The problem at this site on an IS607 family transposase from Gammaproteobacteria was to cover a greasy surface while satisfying the polar groups around it. Helices rich in leucine, isoleucine and aromatic residues lay beside loops that presented arginines and exposed backbone. Burying nonpolar side chains generally helps binding, whereas burying a charge or hydrogen-bonding group without a partner is costly.

Target sequence: MSKKYKIQKFAQLVGRSTSTLRRWDDERRLVAKRTFSNQRYYDDFDVCKVLQQQHDKQVEKKVVVYCRVSYRSQQKDLEYQLDAMRTFCLNRGLAVVQWVTEIAGGMNFKRPKFLALITDILQGKISQLYVAHKYRLARFGFDLIDYLAKQNNCEIIIANQEKL

Starting design, a 78-residue helical minibinder: NEQEENDNELNTLMKVAILAIKEMKKKGKYNLKILQKMYRTLKRLVKKFDKTGTISKKIKKKSLKVIARLEKLIKAVQ

The predicted pose of the binder on its target:
Amino acid sequence: MSKKYKIQKFAQLVGRSTSTLRRWDDERRLVAKRTFSNQRYYDDFDVCKVLQQQHDKQVEKKVVVYCRVSYRSQQKDLEYQLDAMRTFCLNRGLAVVQWVTEIAGGMNFKRPKFLALITDILQGKISQLYVAHKYRLARFGFDLIDYLAKQNNCEIIIANQEKL
Amino acid sequence: NEQEENDNELNTLMKVAILAIKEMKKKGKYNLKILQKMYRTLKRLVKKFDKTGTISKKIKKKSLKVIARLEKLIKAVQ
Repeated sequence: MSKKYKIQKFAQLVGRSTSTLRRWDDERRLVAKRTFSNQRYYDDFDVCKVLQQQHDKQVEKKVVVYCRVSYRSQQKDLEYQLDAMRTFCLNRGLAVVQWVTEIAGGMNFKRPKFLALITDILQGKISQLYVAHKYRLARFGFDLIDYLAKQNNCEIIIANQEKL
Repeated sequence: NEQEENDNELNTLMKVAILAIKEMKKKGKYNLKILQKMYRTLKRLVKKFDKTGTISKKIKKKSLKVIARLEKLIKAVQ
């Protein structure tokens, strides 16, 4: 009892744009069948396949808390940051998060954990990233990082975003 | 040392941009020649910084221009 859907109805059923679905067909990621008039159509199996892939991505996605100080001499500040973020996560009911801490940004500046985190975000592996302040993530170009995260379904949440 | 921290943060932002370009090349939605040119430029600037530990005013200006172009390119494909 397989129903068939033209691209507009299929897009509605799976929560995707028609341009995304055309691109997926062109990339052979999800190949559409064609009517005699060359119109794309999909069946119920395609609906289940896309919805299952979206579900699997959500279940596998991580929630990450990133804490950073620039120098080892700032270890006490890192401990305060961690405690504040633990309290923030508890108040939001976040039970399962991955904690990433880094002492980097001073004279010997590599930030390997940050760059690994960015790679994971760009690959769609992270759904939420929590930081105490924008500058704990980046002092320059936070807007670029935030934009890239949003493009990959990752929301960056700033715990100490107070109205003054 | 505020200037040194700012130079390090710009170098980090260049590395973020390099990672973004690598992923954008995989998606096939962007002009590959433009992406490759931006990639080579950023890789060269990061390598120079990693070697010297400093960012000259000229390098900073060039780096910021490439990053701004990357942002514009990403927004235009939306």

All structures and changes in binding described here came from computation, not experiment. In the starting model, the binder's first helix ran from the target's loops across its helices, with the third helix resting near target Leu144 and Tyr147. Each step mutated the best design so far, the current lead, and was compared with it.

Variant L64H behaved as an improved binder in the prediction and became the current lead. Neither leucine nor histidine at this third-helix position touched the target steadily. Elsewhere, binder Phe49 met target Phe109 and binder Glu71 hydrogen-bonded to the backbone of target Leu144, while binder Ile74 left target Tyr147. Any benefit was presumably indirect, since the contacts at position 64 did not explain it.

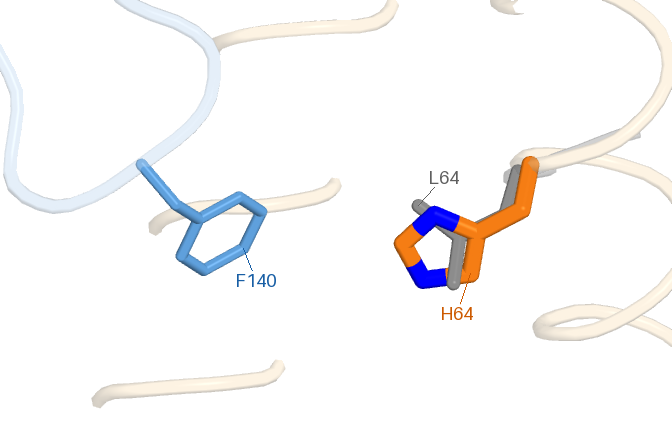
L64H beside target Phe140, with the old side chain in gray, the new one in orange and target residues in blue. In every panel, a dashed line is a polar contact in that particular model; a bond that most other predictions lack is treated as absent in the text.

The modelled grip of the I74L variant neither tightened nor loosened. In the third helix, isoleucine had packed against target Leu148 and Gln151. Leucine kept Leu148 and engaged target Tyr147 through packing and a backbone hydrogen bond, while binder Glu71 lost its backbone bond to the target. This looked like an even trade between similar side chains, and Ile74 stayed.

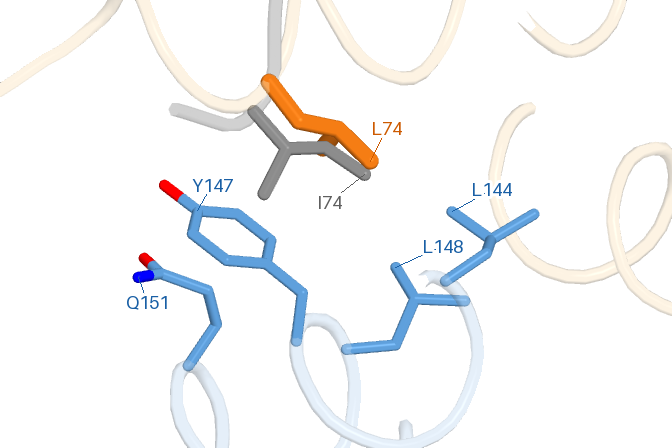
I74L with target Leu144, Tyr147, Leu148 and Gln151.

For the E23F+K27R+K57E+E71A variant, predicted affinity rose, and all four mutations entered the current lead. Late in the first helix, binder Glu23 had lain against target Leu122; phenylalanine, a more natural partner for leucine, covered both it and target Gln123. Binder Arg27 kept the lysine's hydrogen bond to target Asn152 and added one to the backbone of Leu122.

In the third helix, Ala71 gave up the glutamate's backbone bond but packed against target Tyr147 as well as Leu144. Position 57 made no lasting contact either way, and binder Tyr30 gained a hydrogen bond to target Gln151. Removing acids from a greasy surface plausibly helped, though no single mutation could be credited.

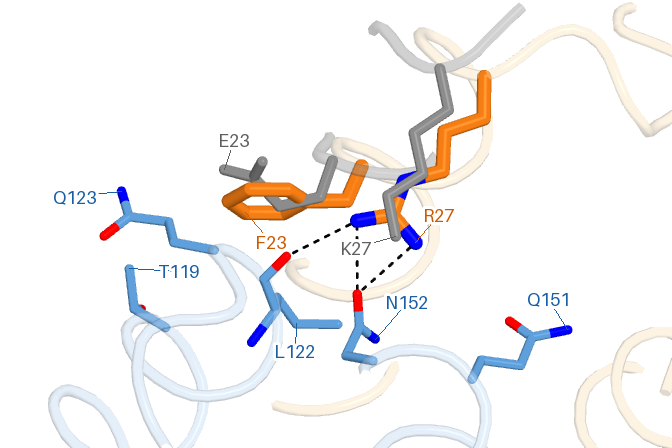
E23F and K27R with target Thr119, Leu122, Gln123, Gln151 and Asn152.

With K15R+F23H+R27H+D50L, the modelled association seemed to deteriorate, so the current lead stood. Binder His23 hydrogen-bonded to the backbone of target Leu122 but no longer covered Gln123. His27, shorter than arginine, lost the bonds to target Leu122 and Asn152. Binder Arg15 lay on target Leu115 as lysine had, and position 50 stayed off the interface, which pointed toward the histidines as the likelier cause.

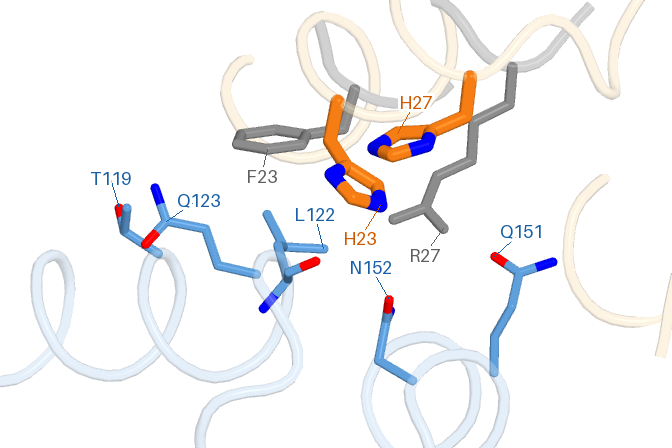
F23H and R27H near target Leu122, Gln123 and Asn152.

The next step was E9K+K15R+Y30R. Predicted affinity was sharply lowered, and the variant was dropped. Binder Glu9, in the first helix, had formed a salt bridge with target Arg111 and a hydrogen bond to the backbone of Arg139. Lysine made neither, lying instead against target Met107 and Phe140.

The binder shifted, and its Glu5 lost target Tyr71 and Arg139. Binder Arg15 added contact with target Phe109, while Arg30, in a loop, only grazed target Gln151, tyrosine's former partner. A positive charge among arginines was the most plausible culprit, although it was not tested alone.

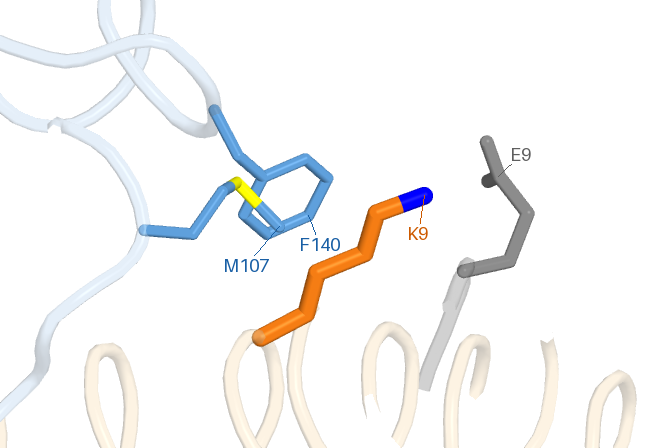
E9K with target Met107 and Phe140, the old binder superimposed on the new pose.

The N8D+F49R+D50E+A71Q variant probably bound less strongly, by the prediction, and was set aside. Binder Asp8 lost the asparagine's hydrogen bond to the backbone of target Gly106, perhaps because a carboxylate cannot donate one. In the second helix, Arg49 scarcely reached target Phe109, where phenylalanine had packed, and Glu50 remained clear of the target. Binder Gln71 kept target Leu144 but lost Tyr147. A new salt bridge from binder Glu9 to target Arg68 apparently did not compensate.

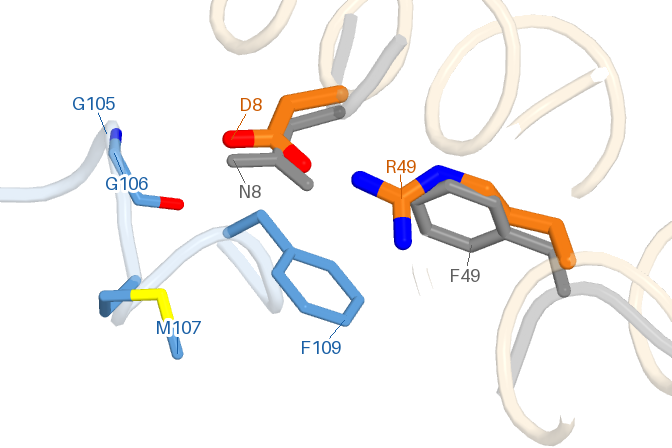
N8D and F49R near target Gly106, Met107 and Phe109.

Variant E4Q behaved in the model as a binder equivalent to the current lead, and was not adopted. Near the start of the first helix, glutamate had rested against target Met107, whereas glutamine found no steady partner. Neither that contact nor the charge appeared to matter much.

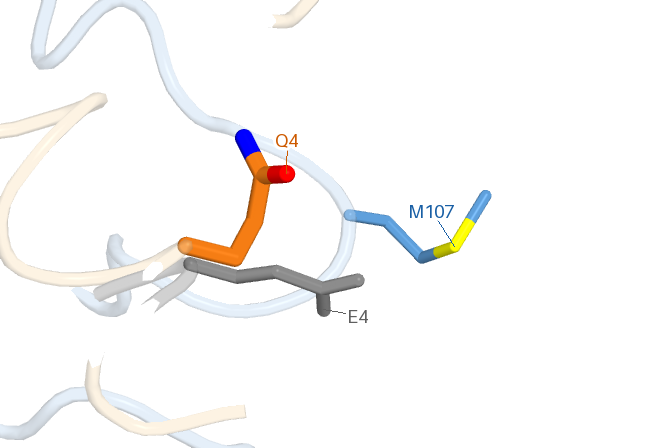
E4Q beside target Met107.

The predicted grip of the N11S+F23E+K37F variant loosened, leaving the current lead unchanged. Returning binder position 23 to glutamate kept contact with target Leu122 but lost Gln123. Binder Ser11 gave up the asparagine's faint touch on target Phe109, and position 37 met the target as neither lysine nor phenylalanine. Binder Tyr30, Leu70 and Ala71 also lost contacts. The result was consistent with Phe23 contributing to the earlier gain, without isolating it.

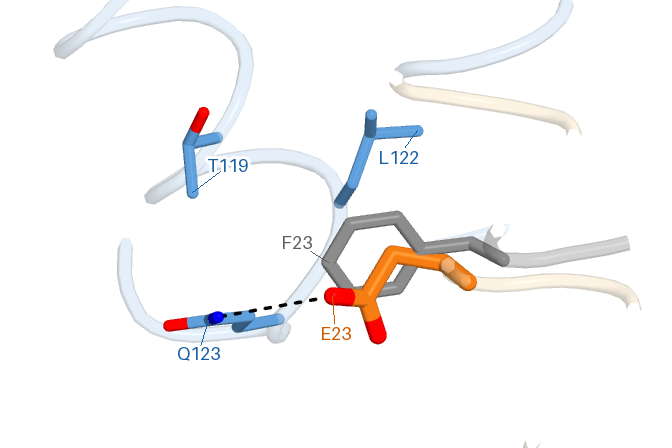
F23E with target Thr119, Leu122 and Gln123.

For the E4N+E9Q+R27Q variant, computed affinity fell, and it was discarded. Binder Gln9 still packed against target Arg139 and Phe140, but the salt bridge to Arg111 became an ordinary hydrogen bond and the backbone bond vanished. Binder Gln27 lost the arginine's hydrogen bonds and merely brushed target Gln151. Binder Asn4 left target Met107, a loss tolerated with E4Q, so positions 9 and 27 were the stronger suspects.

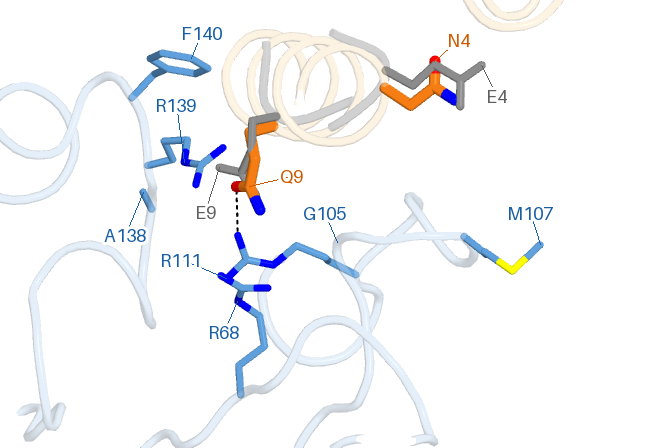
E9Q and E4N near target Met107, Arg111, Arg139 and Phe140.

With A20Y+F23Q+R27E, the predicted association seemed to deteriorate severely, and none was kept. Binder Ala20, in the first helix, had sat against target Leu148. Tyrosine also reached target Leu122 and hydrogen-bonded to Gln151, but binder Tyr30 lost its own bond to that glutamine. Binder Gln23 retained only Leu122, and Glu27 lost hold of the target. Either the larger residue crowded its neighbors or its new contacts could not offset those losses.

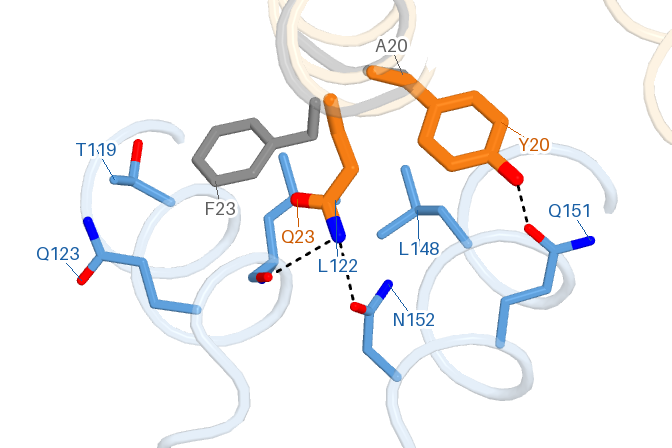
A20Y and F23Q with target Leu122, Gln123, Leu148 and Gln151.

Next came E4K+E5S+A20S+A71M. Predicted affinity was lowered, and the current lead stood. Binder Glu5 had hydrogen-bonded to target Tyr71, packed against Gly106 and formed a salt bridge with Arg139; the short serine made only hydrogen bonds to Arg139. Binder Lys4 left target Met107, and Ser20 put a hydroxyl beside the nonpolar target Leu148. Binder Met71 kept target Leu144 but traded Tyr147 for Asp143. Any of these could have contributed.

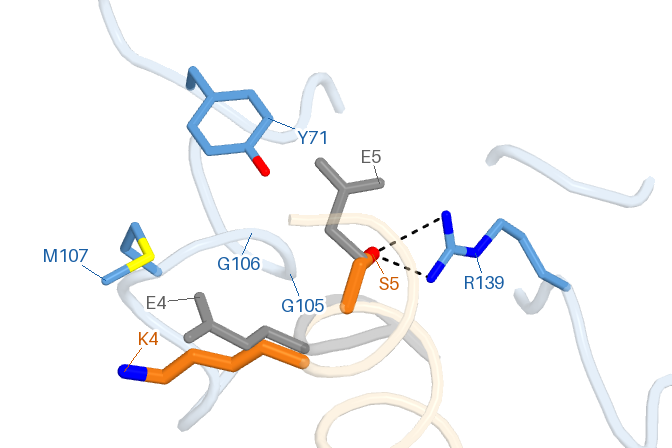
E5S and E4K near target Tyr71, Gly106, Met107 and Arg139.

The A20I+R27H+D50V+K75L variant probably bound less strongly, according to the model, and was not carried forward. Binder Ile20 added target Leu122 to Leu148, but the binder moved, breaking the links from its Glu5 to target Tyr71 and its Glu9 to target Arg111. His27 again lacked the arginine's bonds, Leu75 lost the lysine's packing on target Tyr147, and Val50 touched nothing on the target. Extra bulk at position 20 may have displaced the helix.

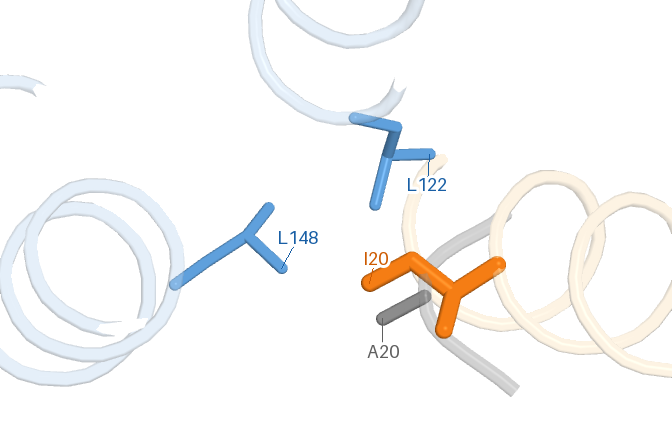
A20I with target Leu122 and Leu148.

Variant E9D behaved as a binder on a par with the current lead in the prediction, so glutamate stayed. Aspartate preserved the salt bridge to target Arg111 and the bond to the backbone of Arg139, and packed against Ala138 and Phe140. Binder Glu5 gained a hydrogen bond to target Ser70 but lost its salt bridge to Arg139. Set beside the lysine and glutamine variants, this suggested that negative charge mattered more than length at position 9.

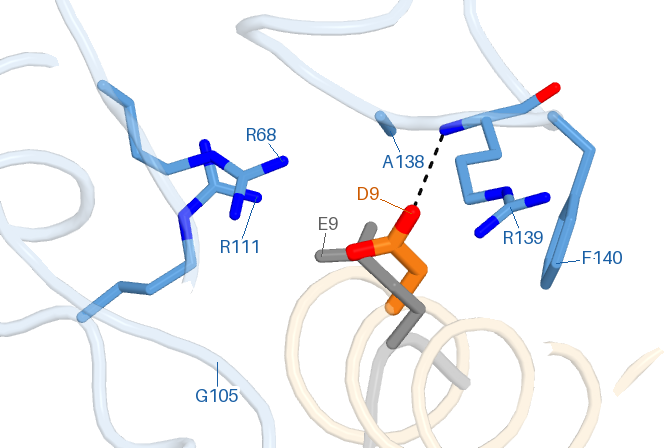
E9D with target Arg111, Ala138, Arg139 and Phe140.

The modelled grip of the E9D+N11V+L19I variant tightened, and it became the current lead. Binder Asp9 again held target Arg111 and the Arg139 backbone. Further along the first helix, Val11 packed against target Phe109, which asparagine had only grazed, and Ile19 settled on target Leu115, where leucine had loosely brushed several residues. Binder Glu5 again exchanged its salt bridge for hydrogen bonding, now to target Ser70 and the Gly106 backbone. Because E9D alone had been neutral, the gain likely involved one or both nonpolar mutations, possibly in concert with it.

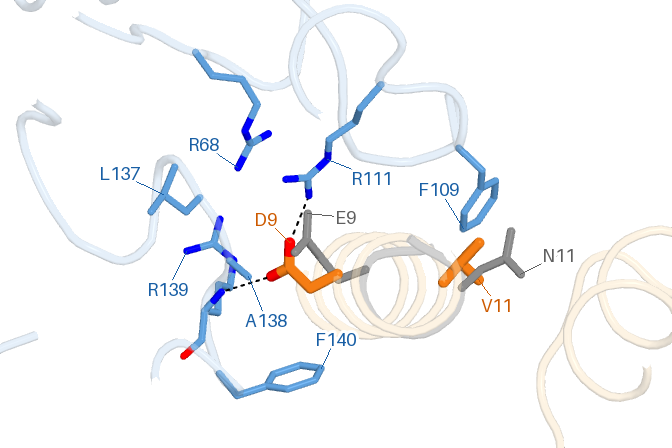
E9D and N11V with target Phe109, Arg111, Arg139 and Phe140.

For the A17V+R27T+H64F variant, predicted affinity fell steeply, and it was rejected. Binder Thr27, much shorter than arginine, lost the bonds to target Leu122 and Asn152. Binder Val17 skimmed target Leu144 as alanine had, and Phe64 packed against target Phe140, as His64 by then did. Binder Glu5 and Asp7 also lost contacts with the target's loops. Losing Arg27 fitted earlier results, but the contacts did not fully explain so large a drop.

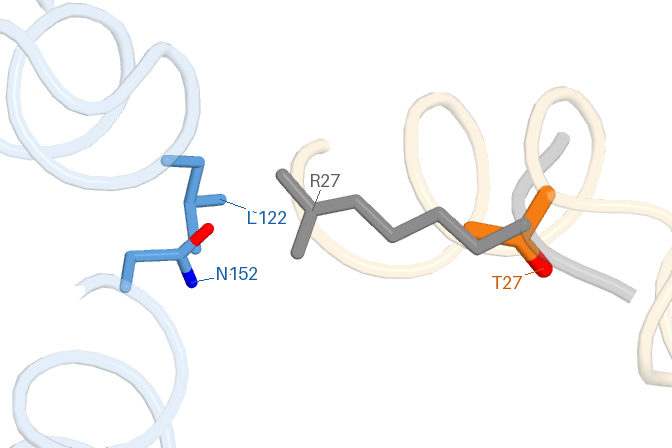
R27T with target Leu122 and Asn152.

With D7V+V16F+A71F, the predicted association seemed to deteriorate drastically, and the current lead was retained. Binder Asp7 had lain against target Phe109, Val16 against Ile118, and Ala71 against Leu144 and Tyr147. The variant could not be placed on the target with confidence, so its contacts were unknown. Aromatic rings may simply not have fitted where small side chains had packed.

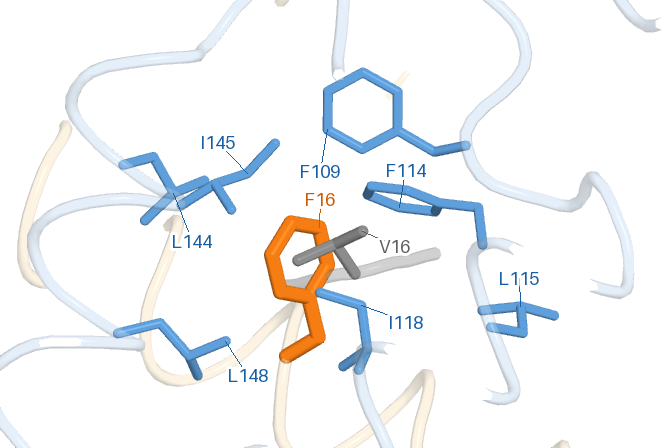
V16F near target Phe114, Leu115, Ile118 and Leu148.

The best design carried E9D+N11V+L19I+E23F+K27R+K57E+L64H+E71A. It was predicted to bind far better than the starting design, with a confidently modelled interface.

Final sequence: NEQEENDNDLVTLMKVAIIAIKFMKKRGKYNLKILQKMYRTLKRLVKKFDKTGTISEKIKKKSHKVIARLAKLIKAVQ

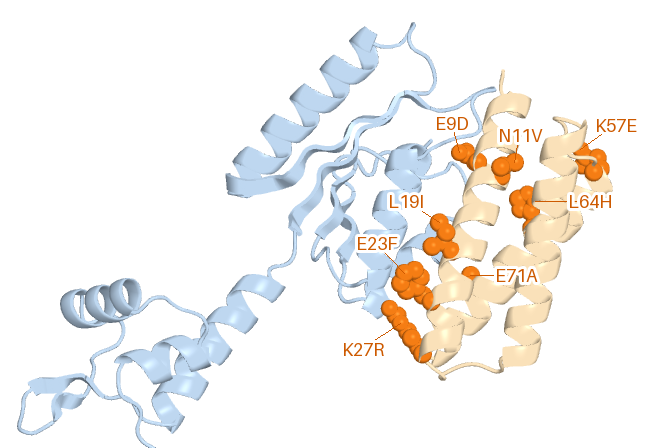
The final complex, with the target in pale blue, the binder in pale orange and side chains that differ from the start as orange spheres.

At the target's loops, the predictions favored an acid of either length at binder position 9, facing Arg111, and hydrogen-bonding side chains at positions 5 and 8, where glutamate and asparagine engaged target Ser70, Tyr71 and the Gly106 backbone. Across the greasy surface, the favored design used moderate aliphatic residues: binder Val11 on Phe109, Leu10 and Leu13 on Phe140, Val16 on Ile118, Ile19 on Leu115, and isoleucine at 74, where leucine also served, on Leu148. At the far end, the predictions favored binder Phe23 over target Leu122 and a long hydrogen-bond donor, Arg27, reaching the Leu122 backbone and Asn152.

The changes to avoid were removing or reversing the charge at binder position 9, putting a polar residue at 23, replacing Arg27, enlarging the alanines at 20 and 71, and perhaps adding bulk at 16. Each appeared only alongside other mutations, so these warnings remained inferences. Overall, the predictions favored snug nonpolar packing between well-matched polar anchors.